Target, an acylphosphatase from Oleidesulfovibrio: MKSLHLIVTGNVEQGYFLAWVYDHAVVLGLNGWVRRIETGRAELLAQGNDGGLEKLKVLLKQGGPATGILDVKAAWIDYDTVYDGFEMR

Starting antibody Fv: VH: DVQLVESGGGLVQPGGSRKLSCSASGFTIRKSEMHWVRQAPEKGLEWVAYISLGEGFVYYADTVKGRFTISRDDPKNTLFLQMTSLRSEDTAMYYCVRNDFRANGETSYFWGQGTTLTVSS VL: DIVMTQATSSVPVTPGESVSISCRSSKSLLLGNGNAPLYWFLQRPGQSPQLLIYRASNRYSGVPDRFSGSGSGTAFTLTISRLEAEDVGVYYCMQDSEAPYTFGAGTKLELK

Computed backbone of the complex, before any changes:
Amino acid sequence: MKSLHLIVTGNVEQGYFLAWVYDHAVVLGLNGWVRRIETGRAELLAQGNDGGLEKLKVLLKQGGPATGILDVKAAWIDYDTVYDGFEMR
Amino acid sequence: DVQLVESGGGLVQPGGSRKLSCSASGFTIRKSEMHWVRQAPEKGLEWVAYISLGEGFVYYADTVKGRFTISRDDPKNTLFLQMTSLRSEDTAMYYCVRNDFRANGETSYFWGQGTTLTVSS
Amino acid sequence: DIVMTQATSSVPVTPGESVSISCRSSKSLLLGNGNAPLYWFLQRPGQSPQLLIYRASNRYSGVPDRFSGSGSGTAFTLTISRLEAEDVGVYYCMQDSEAPYTFGAGTKLELK
Repeated sequence: MKSLHLIVTGNVEQGYFLAWVYDHAVVLGLNGWVRRIETGRAELLAQGNDGGLEKLKVLLKQGGPATGILDVKAAWIDYDTVYDGFEMR
Repeated sequence: DVQLVESGGGLVQPGGSRKLSCSASGFTIRKSEMHWVRQAPEKGLEWVAYISLGEGFVYYADTVKGRFTISRDDPKNTLFLQMTSLRSEDTAMYYCVRNDFRANGETSYFWGQGTTLTVSS
Repeated sequence: DIVMTQATSSVPVTPGESVSISCRSSKSLLLGNGNAPLYWFLQRPGQSPQLLIYRASNRYSGVPDRFSGSGSGTAFTLTISRLEAEDVGVYYCMQDSEAPYTFGAGTKLELK
């Protein structure tokens, strides 16, 4: 399954970052997950149509729920698991 | 079936170096979050390092930062822990661990059998 | 760093009993969806750890239903009903909310 893997660096500690990603992924019809991995860093794996994936990437690069996103590293991966929903993990 | 086989342990002098290996089968290592976890004799578990899926973002425990390097060889489906400047407190059983987040929301942490490192004069 | 505390280091047990093991985190592990990234492992003598409970309350596949997890936020409990002799070993809680991932010191169950 063609999937978008993202590492987001910046102010991802605000209590609503994961919820913001969840809400936007659902609206864009995307599946996968988001989690914090350490102070200042979050990880996403997203699946869906290319337009939705690109829009999510652009929204994050524009600062997400608040200013303070410093970097978004994105890469395509051929992922074995096919998700049927989007999850905060 | 998923299998993780660690190797490369043994006896090493303080200040020495050693590279541990973990051979993976039943899954593609690049598509999983992989960890090293250690257990000193008669002690609890200590997380050491992880490498993310994909391009391999890494993170280290403070106790090993600057001395240990986690890496993988994707074509060989093998995880590594390169250790340098070894100390007696690095003596432990070292486990290779896979984290897998499944489509039904089930989260798996699967552990290898471990390889023992002893740092002693 | 998130500190995981298991206040009890050892518990003598008798088969057939119910026993509970506590774990506390120094910081809330609660997610917006109501789950917590809290895990329970059993390490039997001479074996590597095995997963029992994921995300605080979910039994991993193949784990007997006598094992149950509960709690949220900063306080978590593993309960073993109708304990069997094979349940002896060391029980660890762990968080993967943020690195460095951390374990409790372990709680050992020993047959009396």

The site covered strands bearing target W33, R35, I37 and E43, and a C-terminal stretch from D78 to R89. The heavy chain lay across both, while the light chain reached R35 to I37 and E87 to R89. Each chain is numbered sequentially. All structures and binding effects here were predicted, and none was measured. Each trial was compared with the reference, the best design up to that point.

## Trial 1: CDR-H3 and CDR-L1

Heavy D100R/light G32A gave a better predicted binder. Heavy D100 had only grazed target T81, whereas arginine hydrogen-bonded to it and brought positive charge near acidic target D80. Light A32 added a methyl group that rested against target M88. Either change could have helped, and both entered the reference.

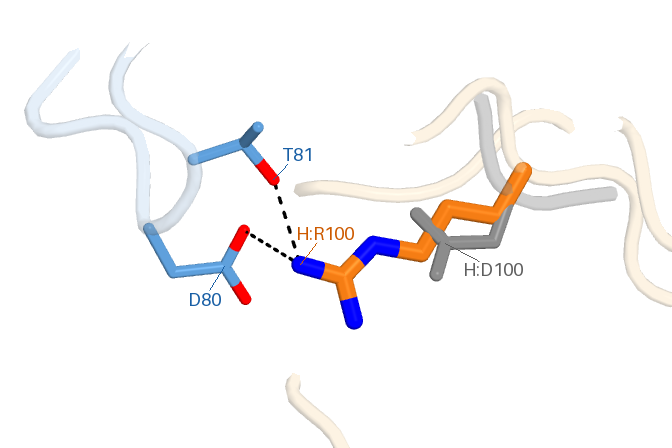
Heavy D100R near target D80 and T81, with the old side chain gray, the new one orange and target residues blue. Dashes in these pictures mark polar contacts in a single prediction; some don't hold up in repeat predictions, and the text doesn't count them.

## Trial 2: CDR-L1

Light L31Y/N35L came out behind in the prediction. Tyrosine extended leucine's contact with target R89 to L18 and M88, and hydrogen-bonded to the R89 backbone. However, light L35 lost asparagine's faint contact with target E87, and light N33 lost its bond to the M88 backbone. Disturbing the loop may have outweighed the added contact.

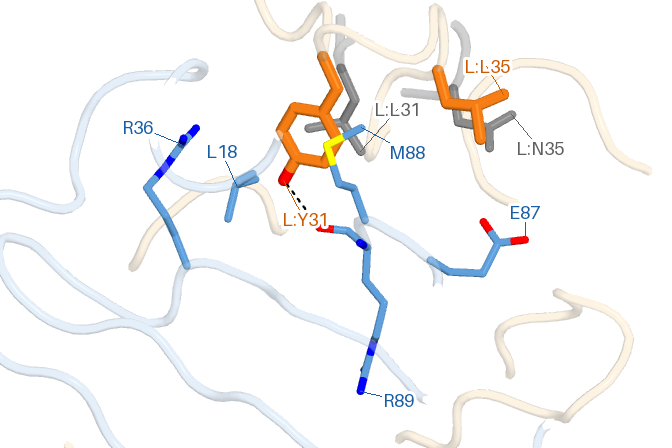
Light L31Y/N35L near target L18, E87, M88 and R89.

## Trial 3: CDR-H1

With heavy E33Y, predicted binding was sharply reduced. The glutamate had formed salt bridges with target R35 and R89, despite lying near target E43. The variant could not be placed reliably, plausibly because a bulky neutral ring could not replace a carboxylate between arginines.

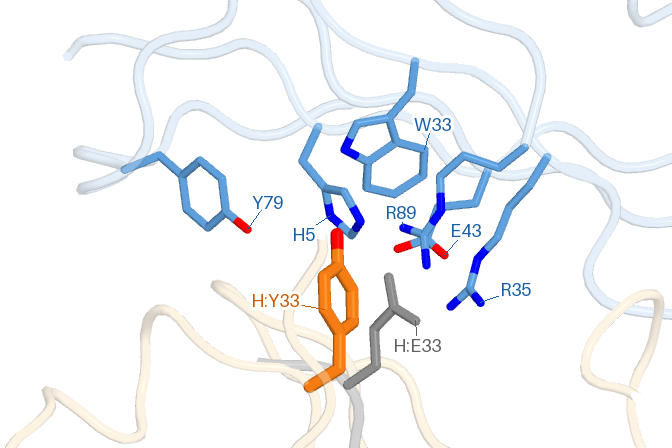
Heavy E33Y near target R35, E43 and R89.

## Trial 4: CDR-H3

Heavy N99D was expected to hurt. Asparagine's hydrogen bond to target R89 gave way to salt bridges with R35 and R89. Meanwhile, heavy Y50 lost its bond to target R35, heavy R100 its bond to T81, and light L31 its contact with R89. The extra charge seemed to rearrange an existing network at a net cost.

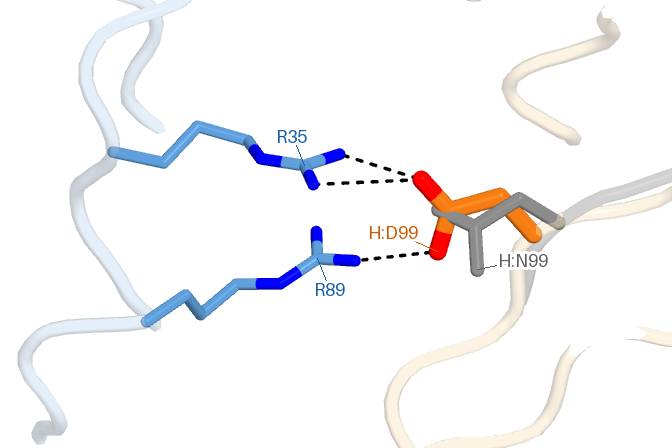
Heavy N99D near target R35 and R89.

## Trial 5: CDR-H2

Heavy S52I made a poorer predicted binder. Serine had lain loosely by target H5 and E43, and isoleucine only brushed I7 and E43. The binder shifted, and heavy E33 lost its salt bridge to target R89, suggesting little room for a larger side chain.

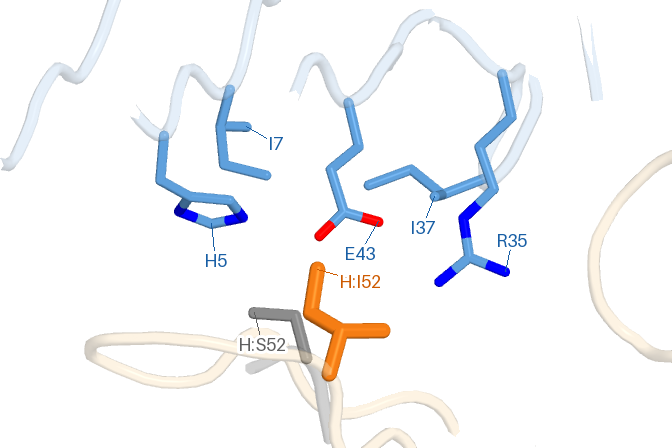
Heavy S52I near target H5, I7 and E43.

## Trial 6: CDR-H1 and CDR-L3

Predicted binding was reduced by heavy K31G/light S97R. Lysine had lain along target D78 to D80 and hydrogen-bonded to the D78 backbone, and glycine kept almost none of this. Light R97 put positive charge beside target R36, which serine had scarcely met. Lost contact and repulsion were both plausible causes.

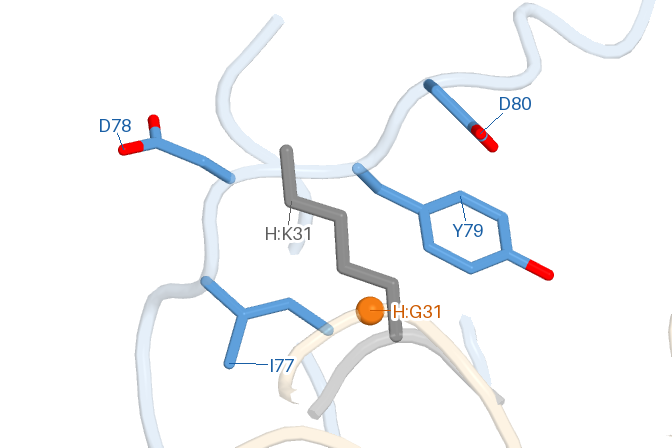
Heavy K31G near target D78, Y79 and D80.

## Trial 7: CDR-L1

Light A32L left predicted binding about unchanged. Alanine had sat against target M88, while leucine only skimmed G15, A19 and M88. The extra bulk apparently found no pocket to fill, and alanine stayed.

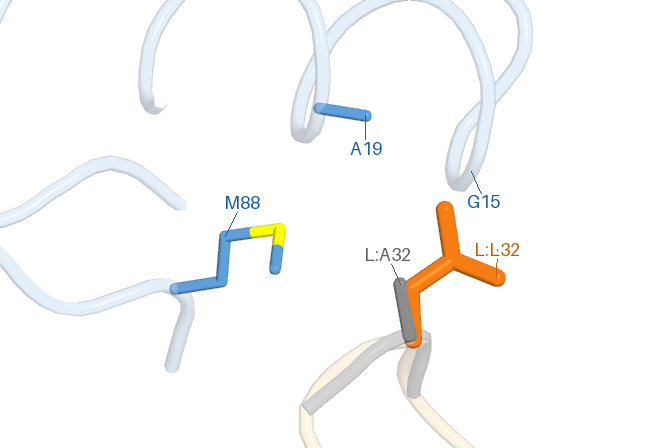
Light A32L near target G15, A19 and M88.

## Trial 8: CDR-H2

Heavy F57L fell behind in the prediction. Phenylalanine had touched target I7 and K73, but leucine retained only I7. A broad ring probably covered this strand surface better than a shorter, branched chain.

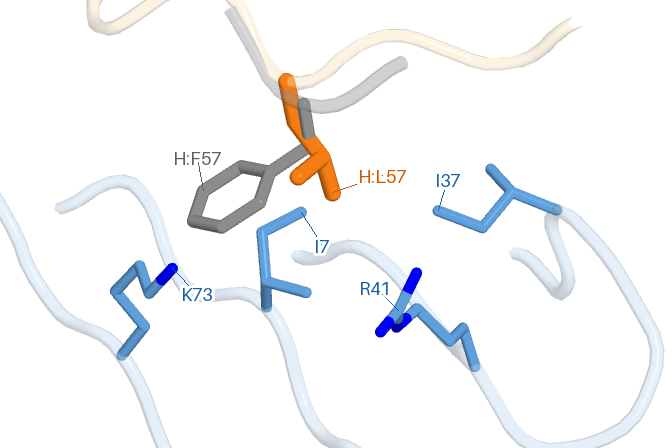
Heavy F57L near target I7 and K73.

## Trial 9: CDR-H2 and CDR-H3

Heavy Y50F/R102W improved predicted binding, and both substitutions joined the reference. Without its hydroxyl, heavy residue 50 exchanged hydrogen bonds to target R35 and E43 for nonpolar contact with I37. Heavy W102 made only glancing contact near target Y83, much like the arginine. Heavy K31 gained a backbone hydrogen bond to target Y79, while heavy E33 lost its bridge to R89. These contacts did not clearly explain the gain.

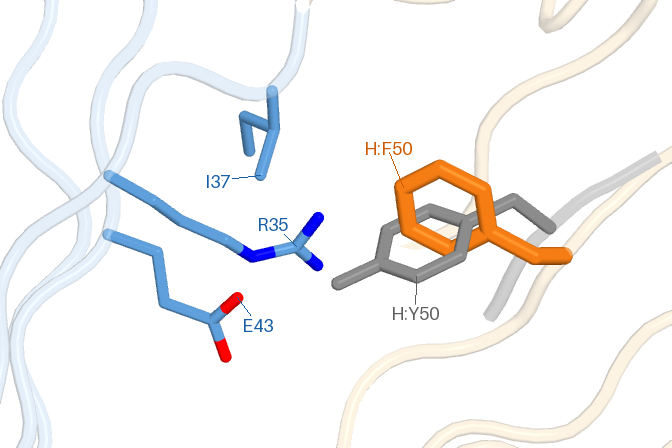
Heavy Y50F near target R35, I37 and E43.

## Trial 10: CDR-H2

Heavy Y59I came out ahead in the prediction and was kept. Isoleucine preserved tyrosine's contacts with target I37 and E38 but released R41. Heavy F57 now met target I37 and R41, and heavy E33 regained R89, although heavy F50 left I37 and heavy N99 lost its bond to R89. The smaller side chain may have let the neighbouring F57 ring settle better.

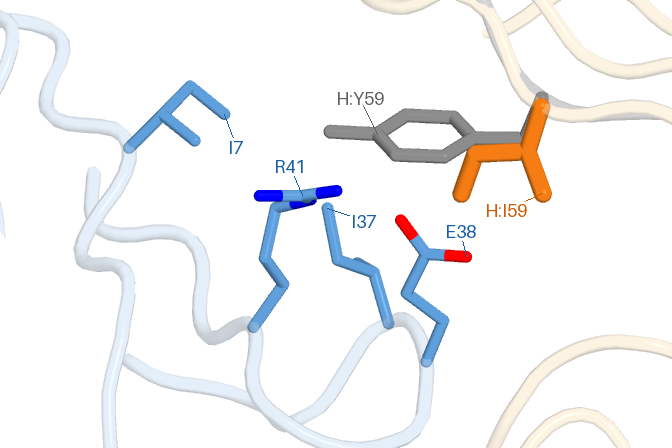
Heavy Y59I near target I37, E38 and R41.

## Trial 11: CDR-H3

Heavy F101D was a far poorer predicted binder. Phenylalanine had nestled against target W33, E87 and R89, with its backbone hydrogen-bonded to Y83. The antibody adopted another pose, in which aspartate paired with target R41 and K73, close to D71. Removing the ring probably removed an anchor.

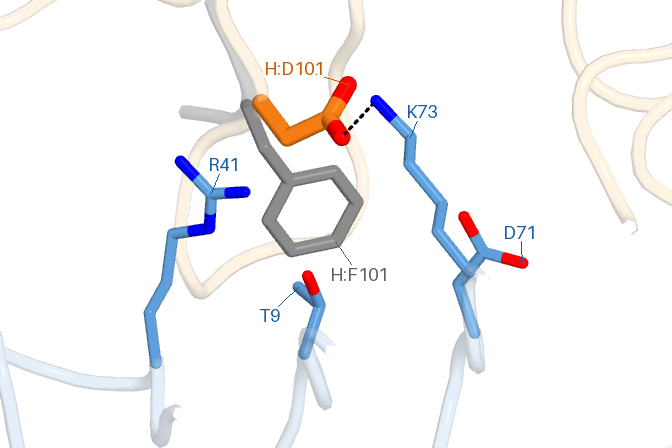
Heavy F101D near target R41, D71 and K73, with the old binder laid onto the new pose.

## Trial 12: CDR-H2 and CDR-H3

Heavy E55S/F101N also landed far behind in the prediction. The pose changed, with heavy S55 bonding to target E43 in place of glutamate's contact with A75, and heavy N101 lying against target R41. The substitutions were not separated, but the result fitted a need for the ring at 101, even when its replacement was uncharged.

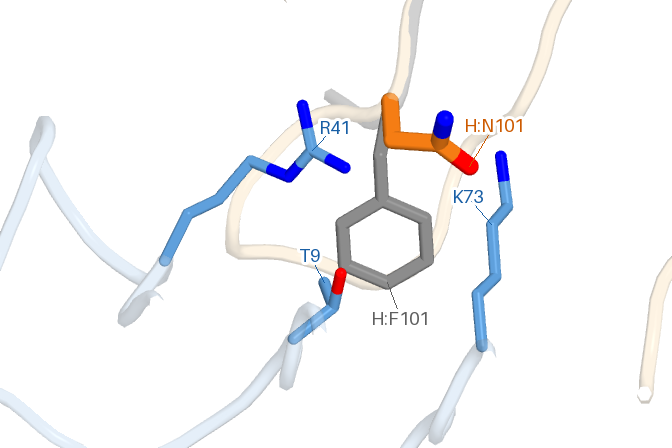
Heavy F101N near target T9, R41 and K73, with the old binder laid onto the new pose.

## Trial 13: CDR-H1 and CDR-L1

Predicted binding was essentially unchanged by heavy K31R/light N33K. Arginine kept lysine's contacts and added salt bridges to target D78 and D80. Light K33 touched target Y22 and M88 but gave up asparagine's hydrogen bonds to E87 and the M88 backbone, and light R55 lost its bridge to E87. Gains and losses may have cancelled, and neither substitution was kept.

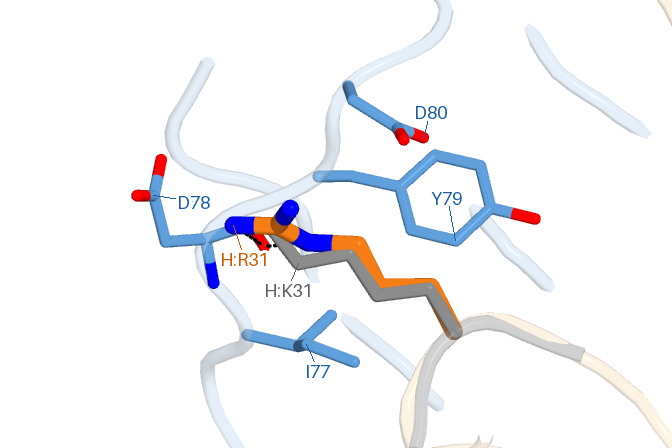
Heavy K31R near target D78, Y79 and D80.

## Trial 14: CDR-H3

Heavy A103W came out level in the prediction. Alanine already touched target Y83, and tryptophan added T81. This loop surface seemed to accommodate bulk without rewarding it, so alanine remained.

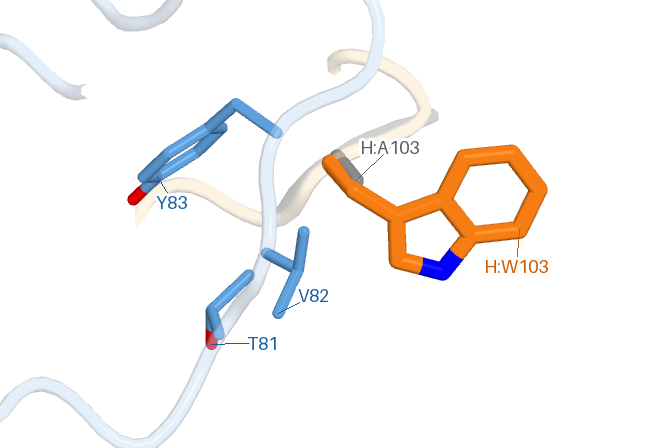
Heavy A103W near target T81 and Y83.

## Trial 15: CDR-H2

Heavy S52R/E55Q was expected to hurt greatly. Unlike the loosely placed serine, arginine formed a salt bridge with target E43, but it also approached R35. Glutamine kept the contact with target A75 and bonded to H5. Heavy K31 lost its bonds to target D78 and Y79, and heavy L53 left W33. Crowding at 52 would fit trial 5, though repulsion or the loss of heavy E55 could have contributed.

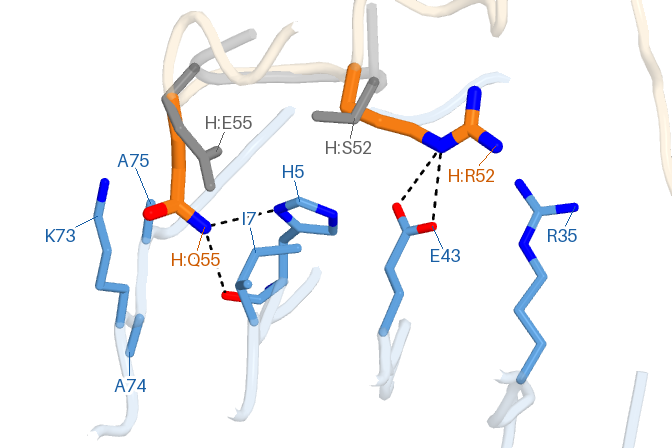
Heavy S52R/E55Q near target H5, R35, E43 and A75.

## Trial 16: CDR-L3

Light E98A made no clear difference to predicted binding and was not kept. Alanine still touched target E38, but shed both the salt bridge with R36 and the like-charge approach to E13. Attraction and repulsion may have been roughly balanced.

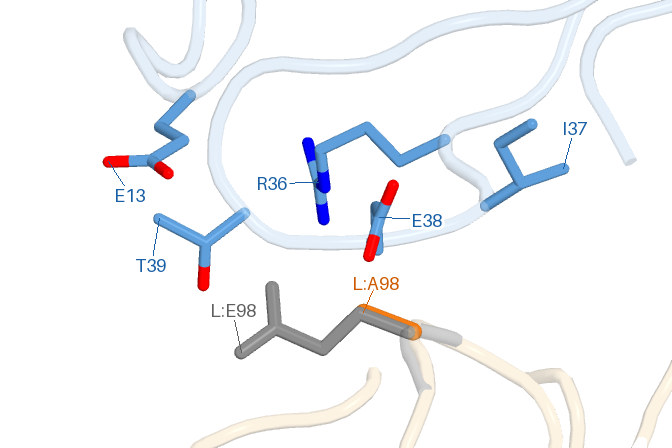
Light E98A near target E13, R36 and E38.

## Trial 17: CDR-H2

Heavy F50L/L53N yielded a poorer predicted binder. Heavy F50 had been in faint contact with target R35 and E43, and leucine found no stable partner. Heavy L53 had lain against target H5, W33 and Y79, whereas asparagine met I37 in a different pose. A polar amide probably suited that aromatic patch poorly, although the change at 50 may also have mattered.

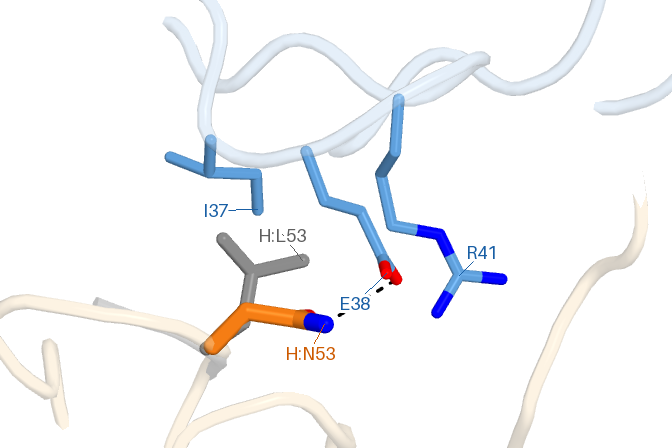
Heavy L53N near target I37, E38 and R41, with the old binder laid onto the new pose.

## What the target wanted

The best design was the reference from trial 10, carrying heavy Y50F/Y59I/D100R/R102W and light G32A. It was a far better predicted binder than the start, with a confidently modelled interface.

Final sequence: VH: DVQLVESGGGLVQPGGSRKLSCSASGFTIRKSEMHWVRQAPEKGLEWVAFISLGEGFVIYADTVKGRFTISRDDPKNTLFLQMTSLRSEDTAMYYCVRNRFWANGETSYFWGQGTTLTVSS VL: DIVMTQATSSVPVTPGESVSISCRSSKSLLLANGNAPLYWFLQRPGQSPQLLIYRASNRYSGVPDRFSGSGSGTAFTLTISRLEAEDVGVYYCMQDSEAPYTFGAGTKLELK

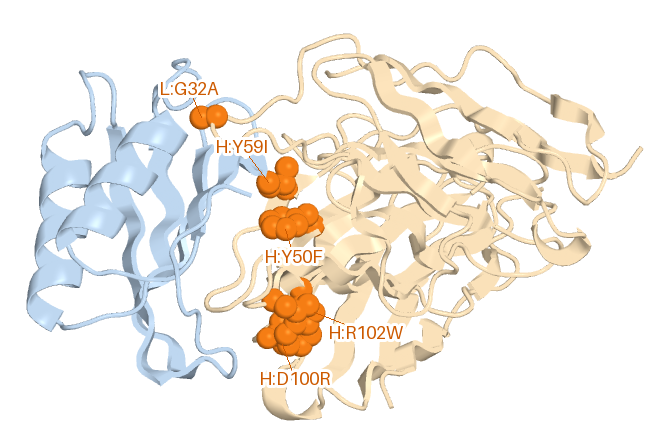
The final complex, with the target pale blue, the binder pale orange and side chains that differ from the start as orange spheres.

The predictions favored an aromatic ring at heavy 101 against target W33 and R89, and a carboxylate at heavy 33 between target R35 and R89. Across the strands they favored phenylalanine at heavy 57 and isoleucine at heavy 59, covering target I37, and a small residue at heavy 52.

Less directly, because the evidence came from paired substitutions, they favored leucine at heavy 53, long basic side chains at heavy 31 and 100 near target D78 to T81, and alanine at light 32 against target M88.

Extra bulk at light 32 or heavy 103 brought no predicted gain. The changes to avoid were small polar replacements for heavy F101, loss of the heavy E33 carboxylate, bulk at heavy 52, an added acid at heavy 99 and, more tentatively, positive charge beside target R35 or R36.